Redesigning a 75-residue minibinder against TonB

The starting design was a 75-residue minibinder that lay along an exposed strand of the energy transducer TonB from Myroides odoratimimus. All structures and binding effects described here were computed, not measured.

Target sequence: MHKVVANSLSNEVSVLTDKKHAKYPGHFMNDFVKAFYKNNQEIETEETELSFTINFTVTDSGQVDNITVPGITDSSISEEVVRTVKSLKKWKPATEGKTAIASRYSVPFYINVSILEV

Starting binder: QKLKKKKITVYASLEAFMKGYDPNNEEDFEDAWDLAQDFGGENLTVTKEEFREKLEKVLKGEEPDFWFKFEFEFQ

Backbone model:
């Protein structure tokens, strides 16, 4: 738990607006990578580098919708990114005061895959 | 029979979650470091000192972006 309310530090924007961003329960990056590459092994053998941004909304109920993935030209890959993000855990929604609110995020990714023979 | 491993390296920018960070506030740094560790856990590859150095450069505008590196191995 952050001490934003109990501490009058220079981070006054959070105190004045009483807004908190959405939080993913767990390790988002680990969950995304495992789901995406577990479900897409055939795509992984053809693509060694991917660069894209995931734009998404976390709703006031914690669901993820309105997902766009600019930077990917192959529609099968972009659809799989969308499916992967939707398959992850429900988020803790953003709040304004005591009220859950929808919020929108933009996260750039760059992924490199190397196949190692042992 | 060959075994094969996949090494997956992910870089992601967490800037959207670090808005309002005060680089002169040590508690803000600790919160940012905790966030990065929550995102990747053991797969985050930077040390705390490396994380500080990179974050400071990005916040000063000396680098256009700052990507946190995560590494995974699958069989």
């Amino acid at each position: 738990m952050h001490k934003v309310v109990a501490n009058s530090l220079s981070n006054e924007v959070s105190v004045l607006t009483d807004k908190k961003h959405a939080k993913y329960p767990g390790h988002f990056m680990n969950d995304f990578v495992k789901a995406f590459y577990k479900n897409n092994q055939e795509i992984e053998t053809e693509e060694t580098e991917l660069s894209f941004t995931i734009n998404f909304t976390v709703t006031d109920s914690g669901q993820v919708d309105n997902i766009t993935v600019p930077g990917i030209t192959d529609s099968s890959i972009s659809e799989e990114v969308v499916r992967t993000v939707k398959s992850l855990k429900k988020w803790k929604p953003a709040t304004e005061g005591k009220t859950a609110i929808a919020s929108r995020y933009s996260v750039p990714f760059y992924i490199n895959v190397s196949i190692l023979e042992v | 029979q060959k075994l094969k491993k996949k090494k997956i390296t992910v870089y992601a920018s967490l800037e959207a979650f670090m808005k309002g960070y005060d680089p002169n506030n040590e508690e803000d740094f600790e919160d940012a470091w905790d966030l990065a560790q929550d995102f990747g856990g053991e797969n985050l590859t930077v040390t705390k000192e490396e994380f500080r150095e990179k974050l400071e450069k990005v916040l000063k505008g000396e680098e256009p972006d700052f990507w946190f590196k995560f590494e995974f191995e699958f069989q």

The binder's first strand paired with TonB's through backbone hydrogen bonds, from binder Lys7 with target Ser114 to binder Ser13 with target Pro108. Binder Ile8, Phe39, Phe70, Phe72 and Phe74 covered a TonB helix bearing Phe28, Met29, Val33 and Tyr37, while a loop placed binder Phe17 against TonB's His21 and Tyr105. Each variant was built on the best design so far, called the reference, and every substitution was in the binder.

With Thr9→Met and Tyr11→Met, predicted affinity stood below that of the reference. Both first-strand residues had made backbone hydrogen bonds, to TonB's Asn112 and Tyr110 respectively, and the variant could not be placed reliably. Threonine's branched side chain favors strands, so losing it may have loosened the pairing.

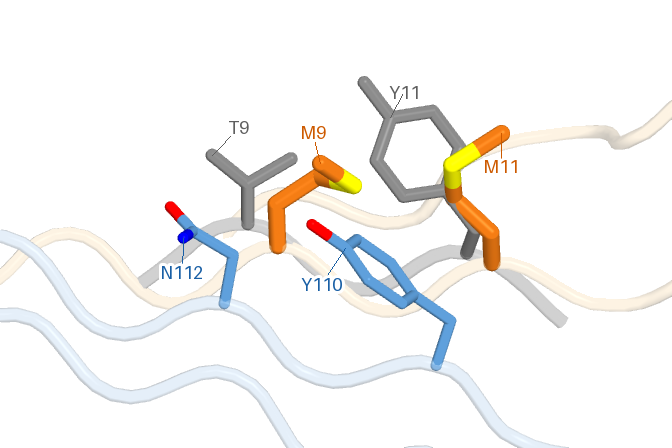
Thr9→Met and Tyr11→Met near TonB's Tyr110 and Asn112, with old side chains gray, new ones orange and target residues blue. Dashes in these pictures mark polar contacts in a single prediction; the text follows the consensus of the predictions, so the two can differ.

Following Tyr11→Met and Leu59→Tyr, TonB was predicted to be bound better than by the reference. Met11 kept both the backbone bond and the side-chain contact with TonB's Tyr110, while position 59, in the second helix, stayed off the interface. Elsewhere, binder Lys7 reached target Leu116, and binder Lys19 and Tyr21 engaged target His21 and Lys20. Both substitutions were carried forward. Since Met11 was tolerated here, Thr9→Met was the likelier culprit in the previous variant.

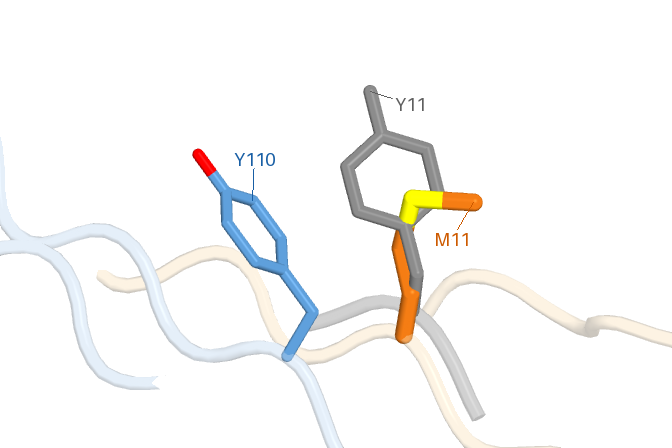
Tyr11→Met beside TonB's Tyr110.

Gly20→Ser with Phe70→Ile, set against the reference, left the predicted advantage with the reference. Ile70, on the second strand, still touched TonB's Met29, and loop position 20 made no lasting contact either way. However, binder Phe17 lost its hold on target His21, Trp91 and Val107. The loop may have needed glycine's flexibility, though the smaller side chain at 70 could also have mattered.

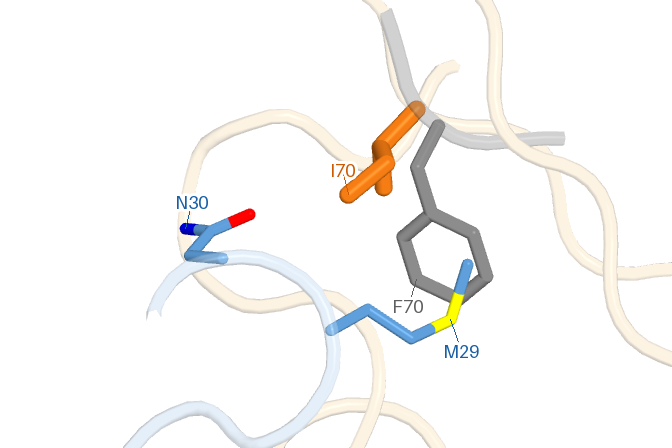
Phe70→Ile with TonB's Met29 and Asn30.

Given Ala16→Asn, Phe17→Glu and Tyr59→Leu, the binder was expected to bind less strongly. Asn16 and Glu17 each hydrogen-bonded to the backbone of TonB's Ser106, but position 17 kept only Tyr105 of its former partners, losing His21, Trp91 and Val107. Position 59 remained out of contact. Polar bonds were probably poor compensation for a ring covering hydrophobic surface.

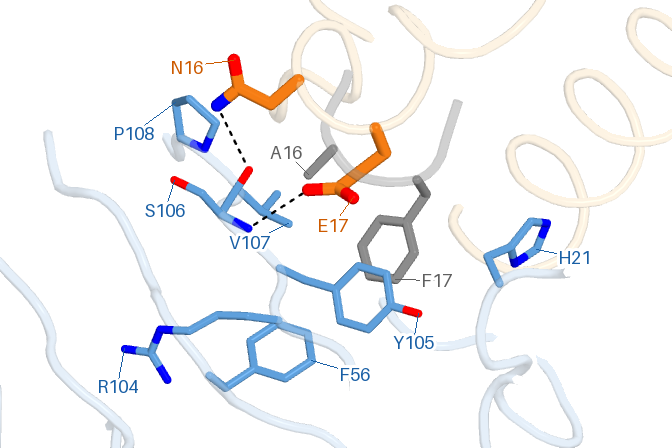
Ala16→Asn and Phe17→Glu near TonB's His21, Tyr105, Ser106 and Val107.

Phe17→Tyr, Phe39→Tyr and Glu73→Ala together marked a large predicted regression, with no dependable binding arrangement. Phe39, in the first helix, had rested against TonB's Phe28 and Met29, whereas Glu73 had only grazed target Leu116. A hydroxyl is costly to bury without a partner, which could have applied at 17, 39 or both.

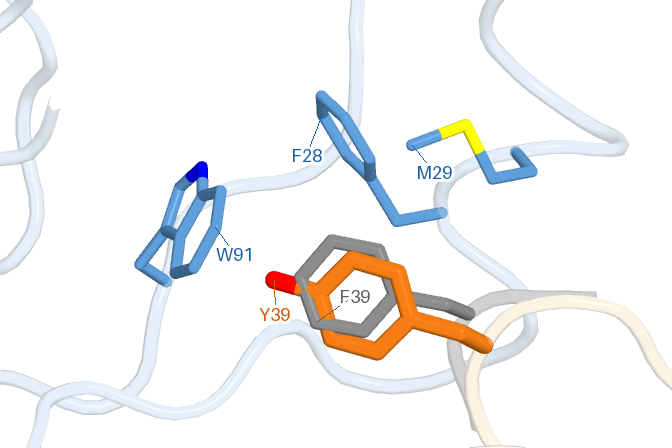
Phe39→Tyr with TonB's Phe28, Met29 and Trp91.

Against the reference, the variant with Lys6→Asn, Val10→Gln and Phe72→His lost heavily on predicted affinity. Its placement was uncertain. Lys6 had lain against TonB's Tyr37 and Ile115, Val10 against Phe109 and Ile111, and Phe72 across Met29, Asn30 and Val33. Putting polar groups into these largely greasy sites at once probably undermined the center of the interface.

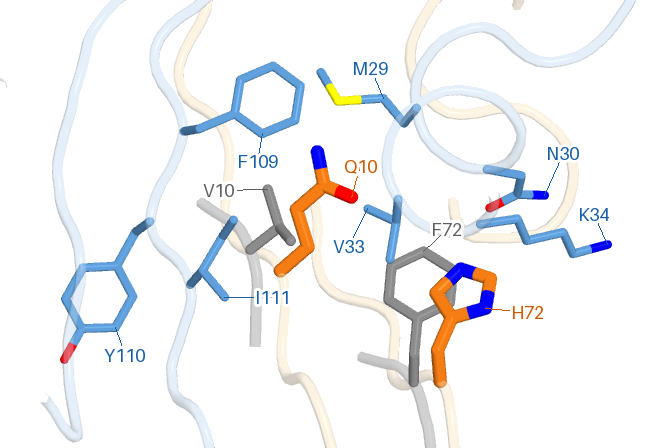
Val10→Gln and Phe72→His near TonB's Met29, Val33, Phe109 and Ile111.

After Phe17→Gln, Asp28→Glu and Trp67→Lys, computed affinity stood far below the reference's, and no convincing complex emerged. Asp28 had been off the interface, but Trp67, on the second strand, had covered TonB's Pro108 and Phe109. Removing that ring along with Phe17 seemed the likelier cause.

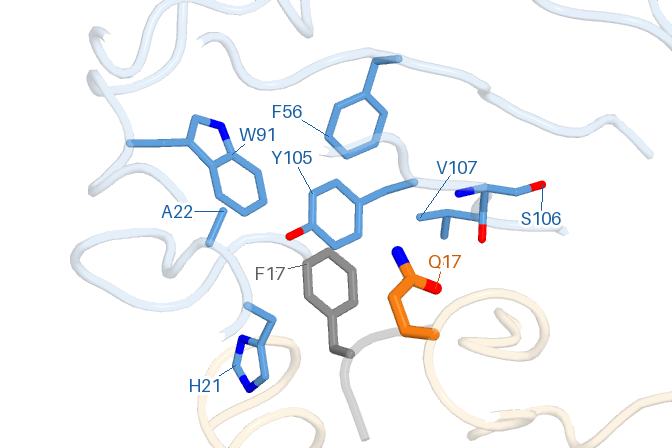
Phe17→Gln near TonB's His21, Trp91, Tyr105 and Val107.

Following Asp31→Tyr and Phe72→Leu, TonB was predicted to be bound worse than by the reference. In the first helix, Tyr31 traded a salt bridge with target Lys20 for contact with Lys20 and His21, including a hydrogen bond to the latter's backbone. Binder Glu27 also lost its bridge to Lys20. Leu72 still met TonB's Asn30 and Val33 but no longer Met29, suggesting that leucine was too small to span the site.

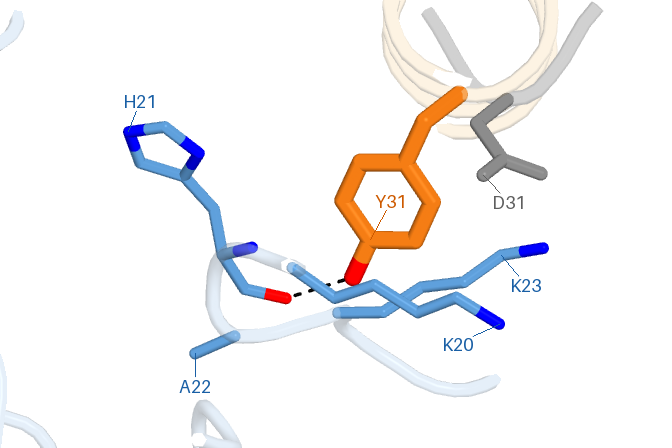
Asp31→Tyr beside TonB's Lys20 and His21.

For Lys4→Leu, Phe17→Glu and Trp67→Lys versus the reference, the modelled advantage went overwhelmingly to the reference. Lys4, near the N-terminus, had touched TonB's Ile115 and Glu117, and the variant found no trustworthy position. Glu17 had earlier allowed a defined complex with Trp67 present, hinting that losing both aromatics was especially damaging, although the other substitutions differed too.

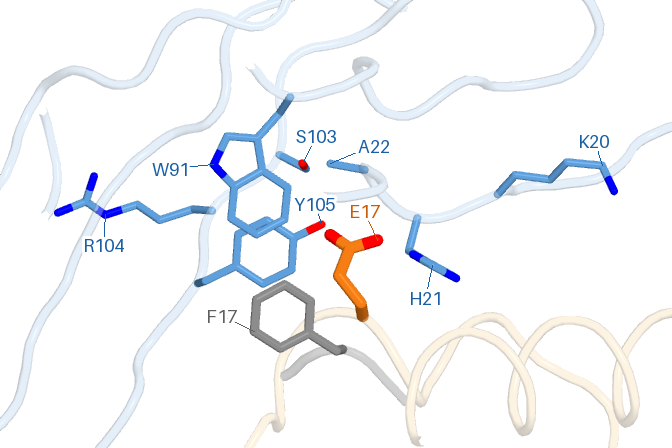
Phe17→Glu near TonB's His21, Trp91 and Tyr105.

With Lys4→Arg, Phe39→Met and Phe72→Trp, the binder was expected to bind about as strongly as before, and the reference was retained. Arg4 only brushed TonB's Leu116. Met39 stayed against target Phe28 and made backbone bonds to Phe28 and Met29. Trp72 preserved the old ring's contacts and added a hydrogen bond to target Asn30. Losses elsewhere, including binder Phe74 against target Tyr37, may have offset the gains.

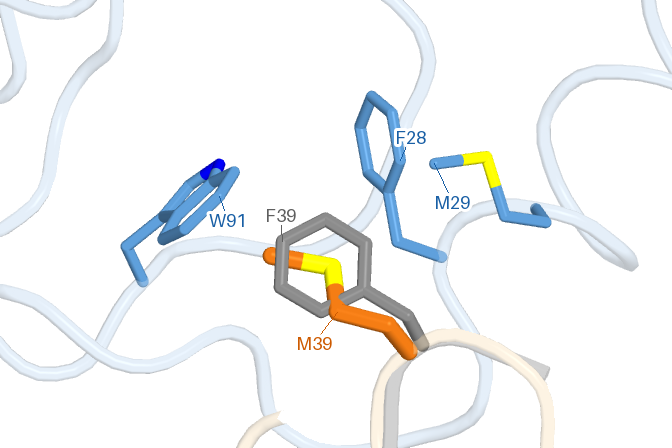
Phe39→Met with TonB's Phe28, Met29 and Trp91.

Gly20→Phe with Phe39→Leu was a predicted step down from the reference. Leu39 kept the backbone bond to TonB's Met29 but, unlike methionine, lost contact with Phe28, perhaps because its branched shape fitted less well. Phe20 found no partner, and binder Phe17 again came away from target His21 and Trp91, as it had in the other variant lacking Gly20.

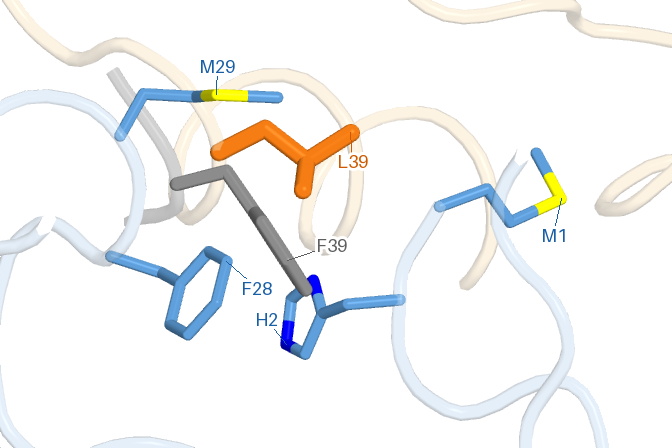
Phe39→Leu near TonB's Phe28 and Met29.

The variant carrying Leu3→Phe, Ala16→Val and Phe72→Val lost to the reference by a wide predicted margin. It could not be positioned with any certainty. Leu3 and Ala16 had only skimmed the target, so the most obvious loss was the ring at 72, where valine probably left much of TonB's Met29, Asn30 and Val33 uncovered.

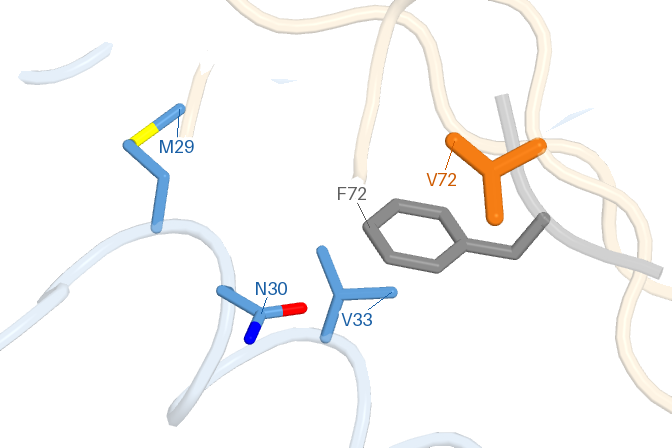
Phe72→Val with TonB's Met29, Asn30 and Val33.

After Leu3→Val, Lys19→Asp and Tyr59→Trp, predicted affinity stood roughly level with that of the reference, which stayed in place. Val3 gained a backbone bond to TonB's Val118, and Trp59 remained away from the target. Asp19 kept the bond to target His21 despite the charge reversal, plausibly because that bond used the binder's backbone.

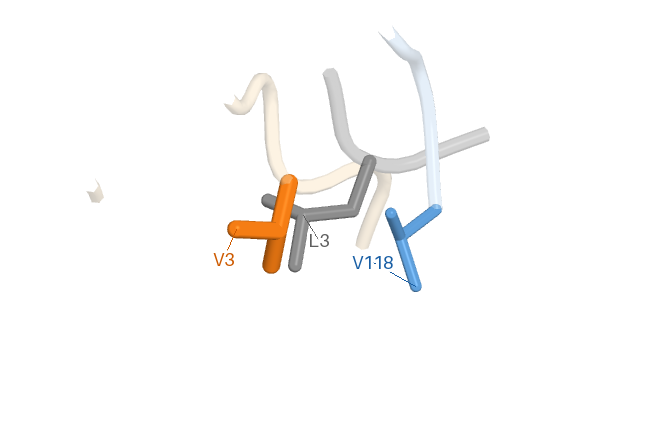
Leu3→Val beside TonB's Val118.

Following Lys6→Ile, Asp31→Glu and Phe72→Tyr, the target was predicted to be bound better than by the reference. Ile6 met TonB's Tyr37 and Ile115 as lysine had, but with a hydrophobic, strand-favoring side chain. Tyr72 kept the ring's contacts and added hydrogen bonds to the side chain and backbone of target Asn30, which binder Gly40 now also engaged. Glu31 gave up the salt bridge to target Lys20. Positions 6 and 72 offered plausible explanations, though neither was tested alone, and all three substitutions were kept.

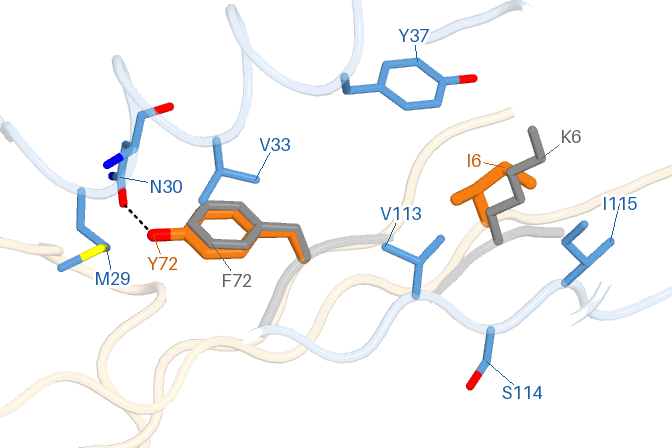
Lys6→Ile and Phe72→Tyr near TonB's Met29, Asn30, Val33, Tyr37 and Ile115.

Leu3→Tyr with Phe70→Leu, compared with this new reference, gave the reference a large predicted advantage. Tyr3 lost the backbone bond to TonB's Val118 that Leu3 made in that design, and binder Phe17 slipped off target His21. Leu70 still touched target Met29. These modest changes did not explain the size of the drop.

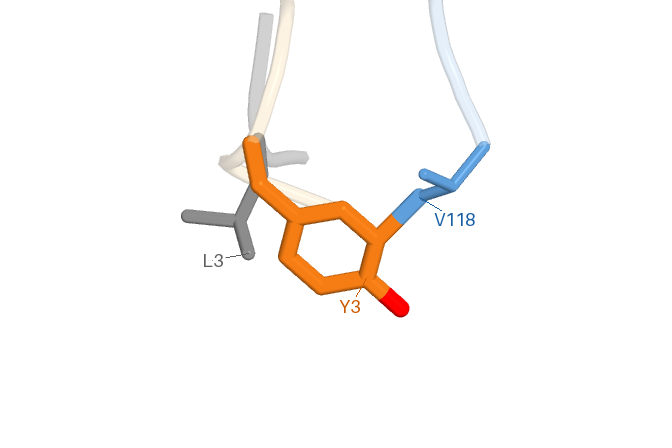
Leu3→Tyr beside TonB's Val118.

Given Lys2→Ser, Leu3→Glu and Phe66→Tyr, the binder was expected to bind more strongly, and the set was adopted. Ser2 and Glu3 made only glancing contact with TonB's C-terminus, and loop residue Tyr66 made no lasting contact. Binder Trp67 even lost target Phe109, so the contacts did not account for the gain. The backbone bond at position 3 disappeared here too, suggesting it was dispensable.

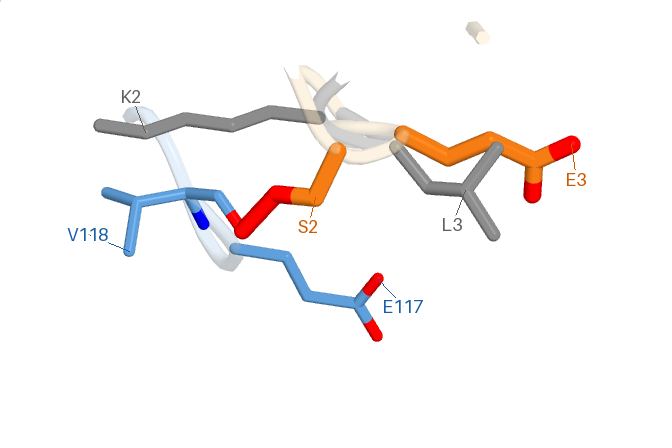
Lys2→Ser and Leu3→Glu near TonB's Glu117 and Val118.

That variant was the best overall, with a confidently modelled interface and predicted binding far better than the start's. It carried Lys2→Ser, Leu3→Glu, Lys6→Ile, Tyr11→Met, Asp31→Glu, Leu59→Tyr, Phe66→Tyr and Phe72→Tyr.

Final binder: QSEKKIKITVMASLEAFMKGYDPNNEEDFEEAWDLAQDFGGENLTVTKEEFREKLEKVYKGEEPDYWFKFEYEFQ

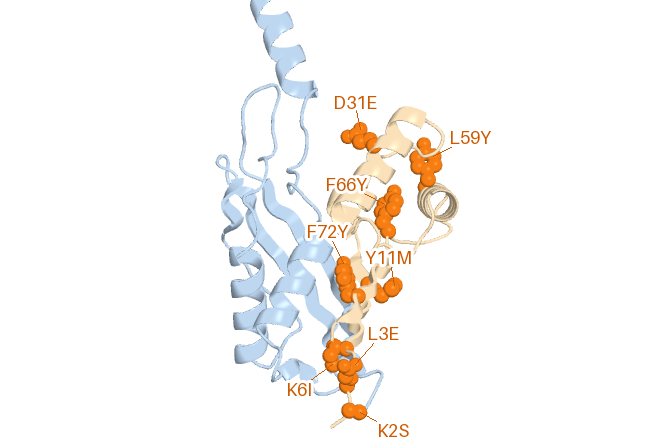
The final complex, with TonB pale blue, the binder pale orange and side chains that differ from the start as orange spheres.

Because substitutions always came in groups, the preferences at individual positions were inferences. The predictions favored a binder strand paired along TonB's Pro108 to Ser114, with Thr9 retained, hydrophobic Ile6, Ile8 and Val10 against the target, and methionine acceptable at 11. Over TonB's helix they favored a large aromatic at binder position 72, especially tyrosine, which could both cover Met29 and Val33 and hydrogen-bond to Asn30. Alongside it they favored keeping binder Phe70 and Phe74, with phenylalanine or methionine at 39 against target Phe28. Binder Phe17 and Trp67 covered the patches around target Tyr105 and Pro108, apparently helped in Phe17's case by Gly20.

The changes to avoid, on these predictions, were polar replacements at binder positions 10, 17 and 67, smaller side chains at 70 and 72, tyrosine or leucine at 39, aromatics at 3, and loss of Gly20. Extra hydrogen bonds looked most useful when the hydrophobic contact was kept as well.